Q: The target is a barstar (barnase inhibitor) domain-containing protein from Erwiniaceae.

Target sequence: MLEMHFDFSILNSRMAFYRSFAEQSGAGEHFGANLDALWDVLTGELALPARLWLYHLPPRAERGELAAIIALLEEAACELDGELILQPA

Starting nanobody: EVQLVESGGGLVQPGGSLTLSCAASGFISDAILMAWYRQAPGKKRELVAGILRRGTTLYMDSVKGRFTISRDNAKNSVYLQMNSLRAEDTAVYYCAAELSEGGEEVTYWGQGTLVTVSS

The predicted pose of the binder on its target:
Amino acid sequence: MLEMHFDFSILNSRMAFYRSFAEQSGAGEHFGANLDALWDVLTGELALPARLWLYHLPPRAERGELAAIIALLEEAACELDGELILQPA
Amino acid sequence: EVQLVESGGGLVQPGGSLTLSCAASGFISDAILMAWYRQAPGKKRELVAGILRRGTTLYMDSVKGRFTISRDNAKNSVYLQMNSLRAEDTAVYYCAAELSEGGEEVTYWGQGTLVTVSS
């Protein structure tokens, strides 16, 4: 099972998230670093099953630019019906 | 280029309702995220509500259950239904559209519409 770890106490921008995602997912240097690219990797390229550990997830009001990324992760997890697991920690 | 025009702001009493509208000059069906932000005097602009291309919605905690975001791609419009309004909801409300252009995220902003909640 592929496991990826995201600590939102240090990931404070979309680019920081995209960089970490590219490194951990195996998407590599061709990852487009945008929401459409993230969706495409999650639903079509990622080695499933996968588990994403979400440490220090901020309250919804404090997510700022990360709110859309987290919502997209939730949407992908729903679409993939258990093959992608979001694990709050 | 996408142009966004907000409307529907105004003065309303606490407990009242308003519907904000955002008319777009481009296909909003291409937008990854359509969102409403607000900015009160002396405060940072904050995300109020958003709707992703596939329909998933997100809300700040203080408005959840009171506000509803929706999009109508056929009318190129996004709406924010605001119910049970409170004084702390007073702010300028901005419509935003996030698109991917040339592999980069681009955000378009409207000019804003003022909502004042006061007795």
């Amino acid at each position: 099972m592929l496991e990826m770890h995201f600590d939102f106490s240090i990931l404070n921008s979309r680019m920081a998230f995209y960089r970490s995602f590219a490194e951990q997912s195996g998407a590599g240097e061709h990852f487009g670093a945008n929401l459409d690219a993230l969706w495409d990797v999650l639903t079509g390229e990622l080695a499933l099953p996968a588990r994403l550990w979400l440490y220090h997830l901020p309250p919804r009001a404090e997510r700022g630019e990360l709110a859309a990324i987290i919502a997209l992760l939730e949407e992908a997890a729903c679409e993939l019906d258990g093959e992608l697991i979001l694990q709050p920690a | 280029e996408v142009q966004l025009v907000e409307s529907g702001g105004g003065l309303v009493q606490p407990g009242g309702s308003l519907t904000l509208s955002c008319a777009a000059s481009g296909f909003i069906s291409d937008a990854i995220l359509m969102a409403w932000y607000r900015q009160a005097p002396g405060k940072k602009r904050e995300l109020v509500a958003g709707i992703l291309r596939r329909g998933t919605t997100l809300y700040m905690d203080s408005v959840k259950g009171r506000f509803t975001i929706s999009r109508d791609n056929a009318k190129n419009s996004v709406y924010l239904q605001m119910n049970s309004l409170r004084a702390e909801d007073t702010a300028v409300y901005y419509c935003a559209a996030e698109l991917s252009e040339g592999g980069e995220e681009v955000t378009y902003w409207g000019q804003g519409t003022l909502v004042t909640v006061s007795s």

A: All the structures and outcomes here are computed predictions, untested by experiment.

Q: Numbering sequentially along each chain, binder L99 sits in CDR3 and makes no consistent contact with the target. Would L99I be a step backward for this binder?

A: No, the prediction is more like standing still. Isoleucine finds no lasting partner either, which probably explains why reshaping this side chain matters little. The starting sequence remains the working design.

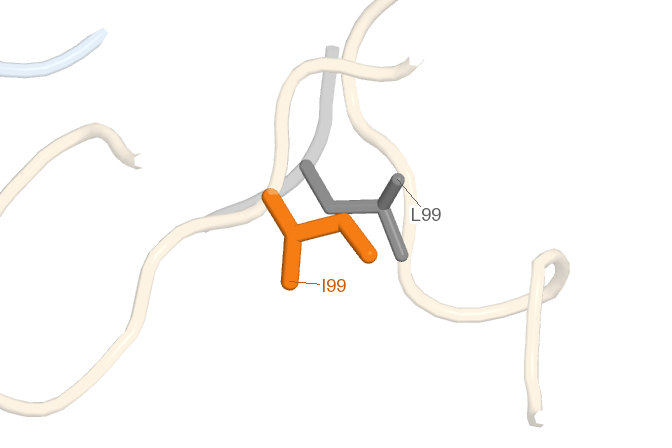
L99I, with the old side chain gray and the new one orange; target residues, blue in close-ups, are too distant to appear here. Throughout, dashed lines are the polar contacts of just the one model drawn; a bond that most other predictions lack is treated as absent in the text.

Q: Binder I32, in CDR1, rests against target L35 and D36. What's the likely effect of I32K?

A: Likely a loss in binding, and the design has no reliable pose. Lysine could in principle pair with target D36, but putting a charge beside the nonpolar target L35 may cost more than that would return.

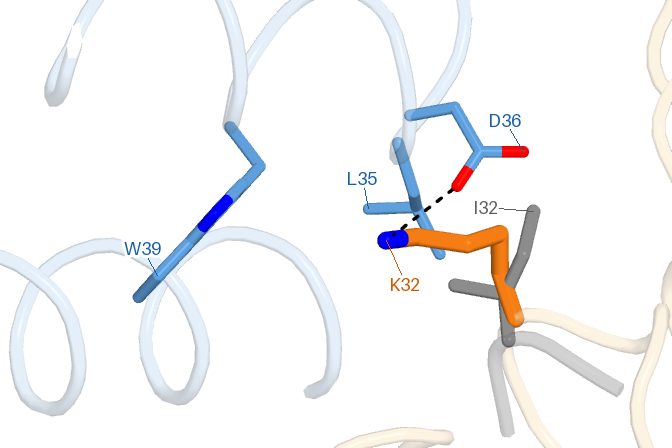
I32K with target L35, D36 and W39.

Q: Next door, binder L33 only grazes target R14 and A68. If we introduced L33K, should we expect the binder to improve?

A: No, expect a decline. No dependable placement emerges, so the reason is an inference: lysine would bring a positive charge near the already positive target R14.

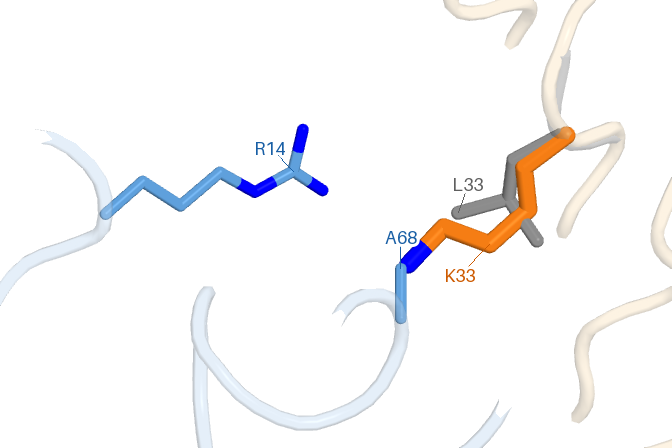
L33K laid onto the earlier design's pose, with target R14 and A68.

Q: Binder Y59, in CDR2, brushes target R60. Suppose someone swapped in Y59V. Would that be an upgrade for binding?

A: No, the prediction is more of a wash. Valine keeps the same faint contact, suggesting that the aromatic ring contributes little.

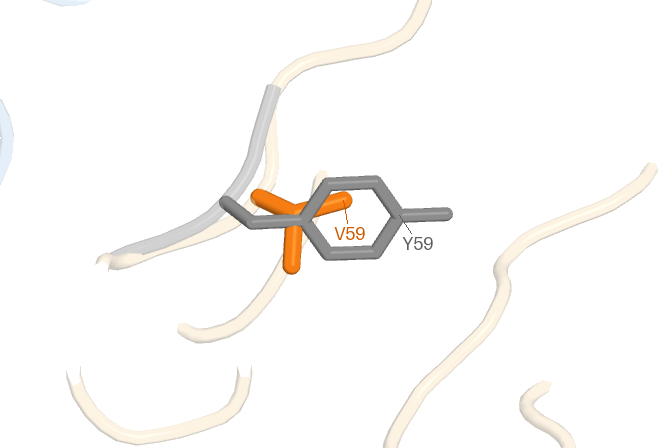
Y59V, with no target residue near enough to draw.

Q: At that same tyrosine beside target R60, how would Y59H change the binder's engagement with the target?

A: It leaves predicted engagement about unchanged. Histidine still only skims target R60, while binder L58 gains contact with target A71. With both replacements tolerated, position 59 looks peripheral. Neither is carried forward.

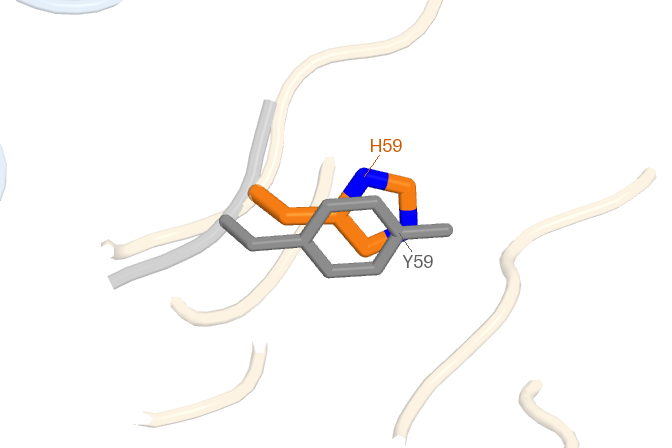
Y59H, with no target residue close enough to show.

Q: Binder E105, in CDR3, forms a salt bridge with target R14, hydrogen bonds to target Y18 and the backbone of target L35, and lies against target N34. Would E105W be a step backward?

A: Yes, predicted binding worsens, and the pose becomes uncertain. A carboxylate can pair with arginine while accepting hydrogen bonds from its neighbors. Bulky, neutral tryptophan probably cannot fill either role.

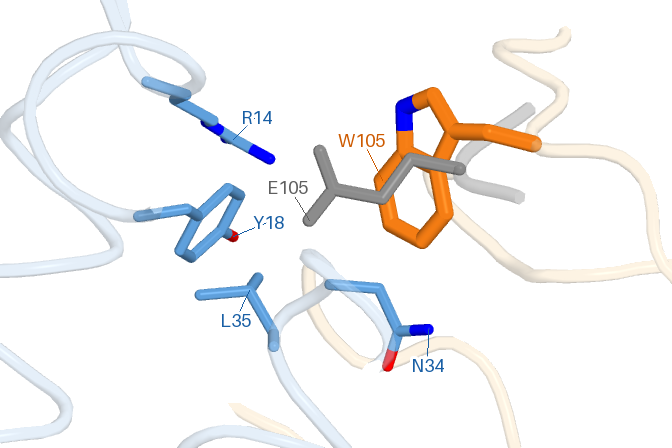
E105W laid onto the earlier design's pose, with target R14, Y18, N34 and L35.

Q: Binder S100, also in CDR3, makes only glancing contact with target N34 and D36. What's the likely effect of S100I?

A: Likely a large gain in binding, and this becomes the working design. Isoleucine settles against N34, in a target loop, and the pose shifts. Binder L33 now meets target L35, binder L47 meets target A67, and binder L52 trades target A71 for W39. Meanwhile, binder I32 leaves target L35, and binder R54 leaves target E75. The larger, nonpolar side chain may fill space that serine left open and seat the nanobody better on the target's hydrophobic surface.

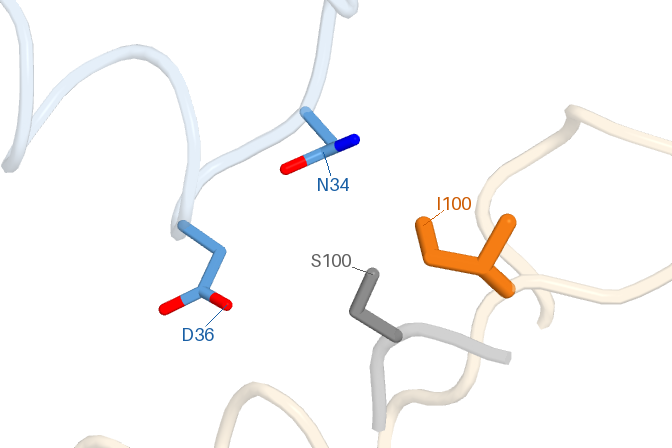
S100I with target N34 and D36.

Q: Binder I32 now leans on target D36, and binder E98, in CDR3, forms a salt bridge with target R14. If we introduced I32L+E98D, should we expect the binder to improve?

A: Yes, an improvement is expected, and both edits join the working design. Binder L32 reaches target N34 as well as D36. Binder D98 keeps the salt bridge and also fits against target L35. In the framework, binder E46 gains contact with target R60, and binder D61 no longer sits near the like charge of target E74. Both edits preserve chemistry while changing shape, so a closer fit is plausible, but their contributions cannot be separated.

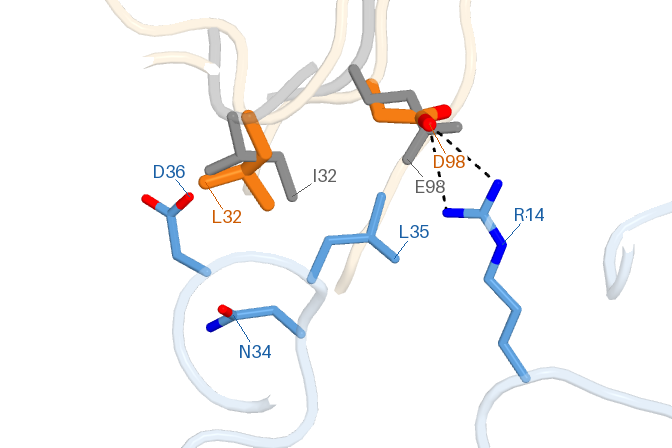
I32L+E98D with target R14, N34, L35 and D36.

Q: Binder L33 lies against target L35, and binder R54, in CDR2, now forms a salt bridge with target D40. Suppose someone swapped in L33D+R54N. Would that be an upgrade?

A: No, a severe downgrade is predicted, with no trustworthy pose. Aspartate puts a charge into a contact between two leucines, and asparagine gives up a charge pair. Either could hurt, and this design alone cannot distinguish them.

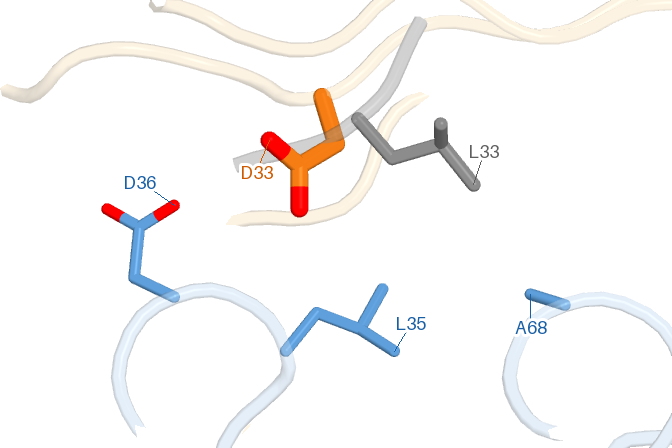
L33D laid onto the earlier design's pose, with target L35, D36 and A68.

Q: Binder E105 still pairs with target R14, hydrogen bonds to target Y18 and the L35 backbone, and touches target N34. How would E105Y change engagement?

A: It sharply weakens predicted engagement, and the binder cannot be placed with confidence. Tyrosine can hydrogen bond, but like tryptophan it is large and uncharged. Together, the two designs suggest that this polar site needs glutamate's charge, its slimmer shape, or both.

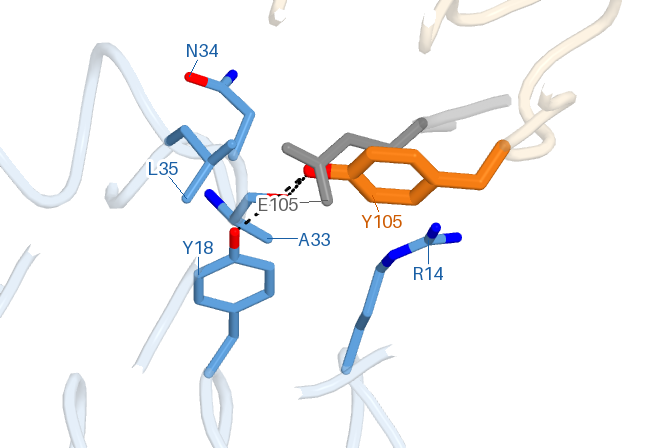
E105Y with target R14, Y18, A33, N34 and L35.

Q: In CDR2, binder L52 nestles against target W39 and L72, while binder T57 just reaches target E75. Would L52V+T57Q be a step backward?

A: Yes, predicted binding worsens greatly. Valine loses target W39 and scarcely reaches L72, while glutamine keeps the faint contact with target E75. At target R60, binder D61 gains a salt bridge and binder E46 loses contact. Valine may be too short to span the hydrophobic patch, though a cost from T57Q cannot be excluded.

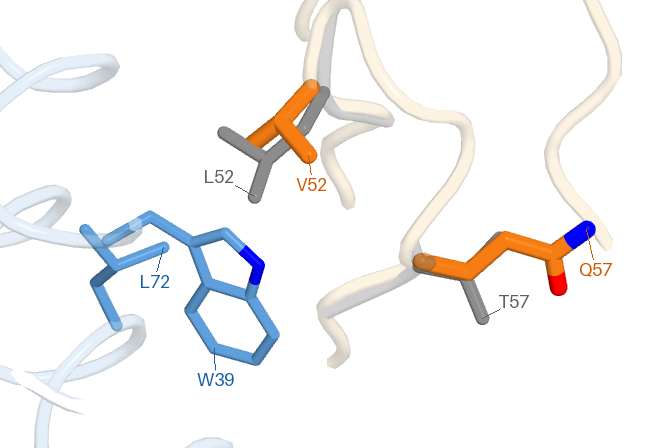
L52V+T57Q with target W39 and L72.

Q: Binder L32 sits against target N34 and D36, and binder L52 against target W39 and L72. What's the likely effect of L32H+L52Y?

A: Likely a loss in binding. The nanobody adopts a different pose, with the histidine on target A71 and the tyrosine on target E75 and C78. One or both rings may fit poorly where the leucines sat, and the new contacts apparently do not compensate.

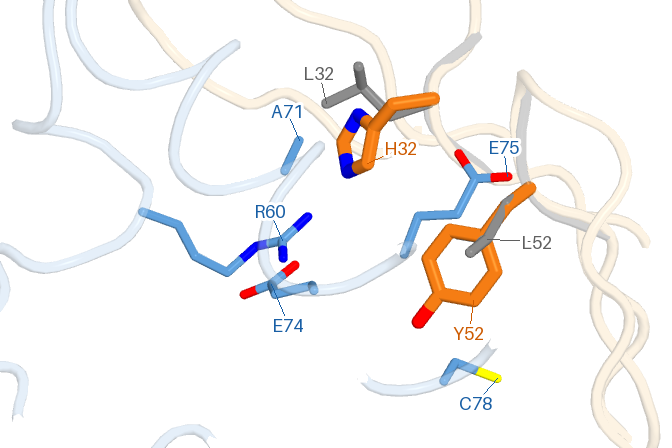
L32H+L52Y, with the old binder laid onto the new pose beside target R60, A71, E74, E75 and C78.

Q: Binder D98 pairs with target R14 and touches target L35. If we introduced D98G, should we expect the binder to improve?

A: No, expect a steep decline. Glycine has no stable contact with the target, and binder E46 loses target R60. Losing the salt bridge is the likeliest cause, and glycine may also loosen CDR3.

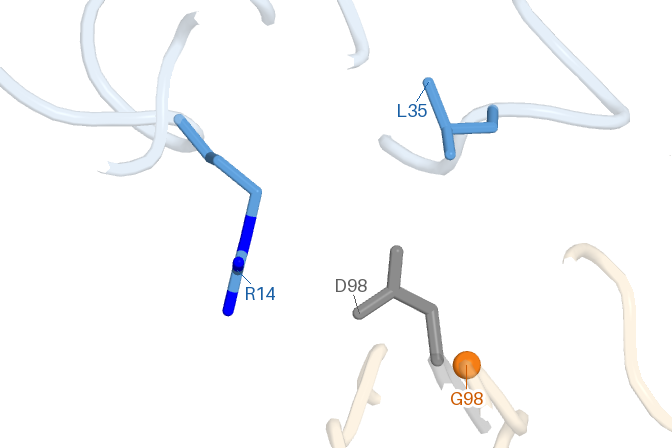
D98G with target R14 and L35.

Q: Binder R53, in CDR2, forms a salt bridge with target D36. Suppose someone swapped in R53F. Would that be an upgrade?

A: No, a major downgrade is predicted. Phenylalanine lies against target L35, D36, W39 and L72, and the pose shifts. Binder R54 and T56 gain polar bonds to target E75, but binder L33 loses target L35 and binder L52 loses target W39. The new contacts seem a poor exchange for the charge pair and the displaced leucines, so touching more of the target need not help.

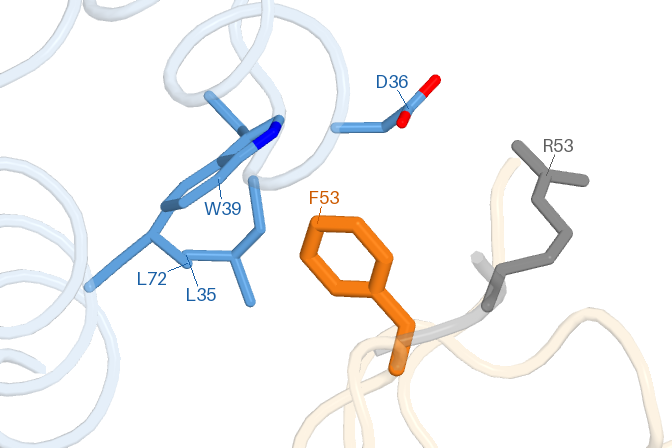
R53F with target L35, D36, W39 and L72.

Q: Binder R54 still has its salt bridge with target D40. How would R54N alone change engagement?

A: It strengthens predicted engagement and enters the working design. Asparagine gives up the bridge and only brushes target W39, while binder L32 gains contact with target L35. These contacts do not fully explain the gain, though a smaller side chain may let its neighbors settle. The result also points to L33D as the damaging part of L33D+R54N.

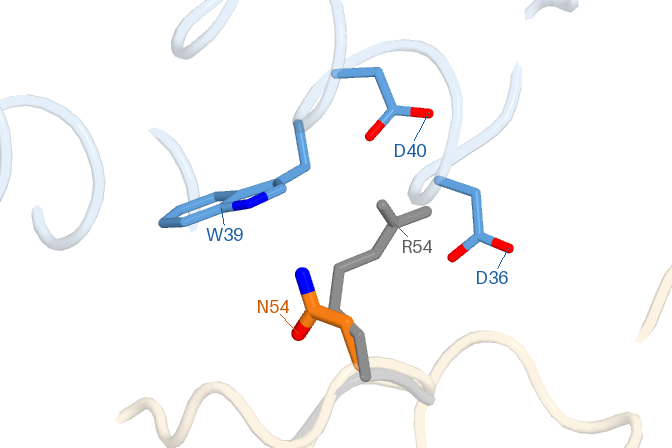
R54N with target D36, W39 and D40.

Q: Binder R53 remains paired with target D36. Would R53W be a step backward?

A: Yes, predicted binding is far worse, and no convincing pose emerges. As with phenylalanine, an aromatic ring apparently cannot replace the positive charge facing target D36.

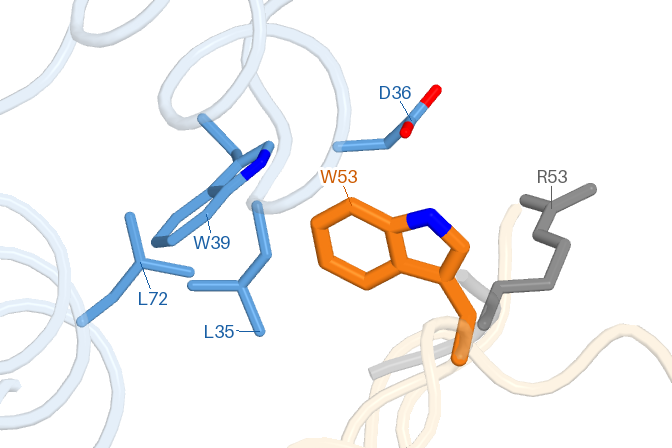
R53W with target L35, D36, W39 and L72.

Q: Which design ranks best overall?

A: The one carrying I32L+R54N+E98D+S100I. It is predicted to bind far better than the start, and its interface is modelled with confidence.

Its sequence: EVQLVESGGGLVQPGGSLTLSCAASGFISDALLMAWYRQAPGKKRELVAGILRNGTTLYMDSVKGRFTISRDNAKNSVYLQMNSLRAEDTAVYYCAADLIEGGEEVTYWGQGTLVTVSS

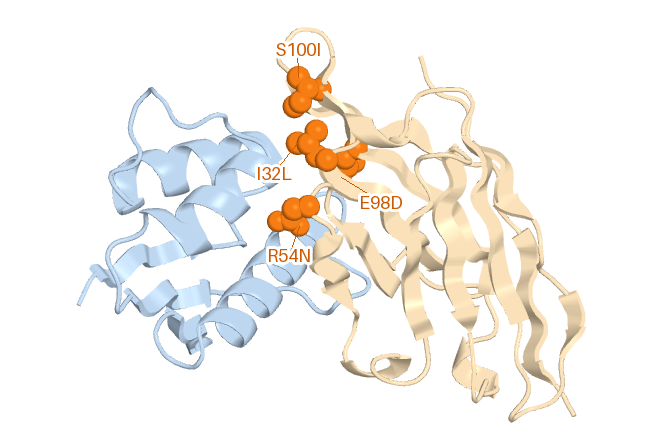
The whole final complex, with the target pale blue, the binder pale orange and the side chains that differ from the start as orange spheres.

Q: What does this target want from a binder?

A: The predictions favor matched charges around a hydrophobic patch. Acidic residues at binder positions 98 and 105 pair with target R14, and the glutamate at 105 also hydrogen bonds to target Y18 and the L35 backbone. Arginine at binder position 53 meets target D36.

Alongside these, they favor aliphatic side chains with enough reach: binder I100 on target N34, binder L32 and L33 around target L35, and binder L52 on the helical target residues W39 and L72. Binder positions 59 and 99 tolerate the replacements tried, and position 54 does better with asparagine than arginine, so not every salt bridge is worth keeping.

They disfavor aromatic rings at binder positions 53 and 105, glycine at 98, lysine at 32 or 33, and probably aspartate at 33. Shortening or enlarging binder L52 also looks risky, although that evidence comes only from paired edits.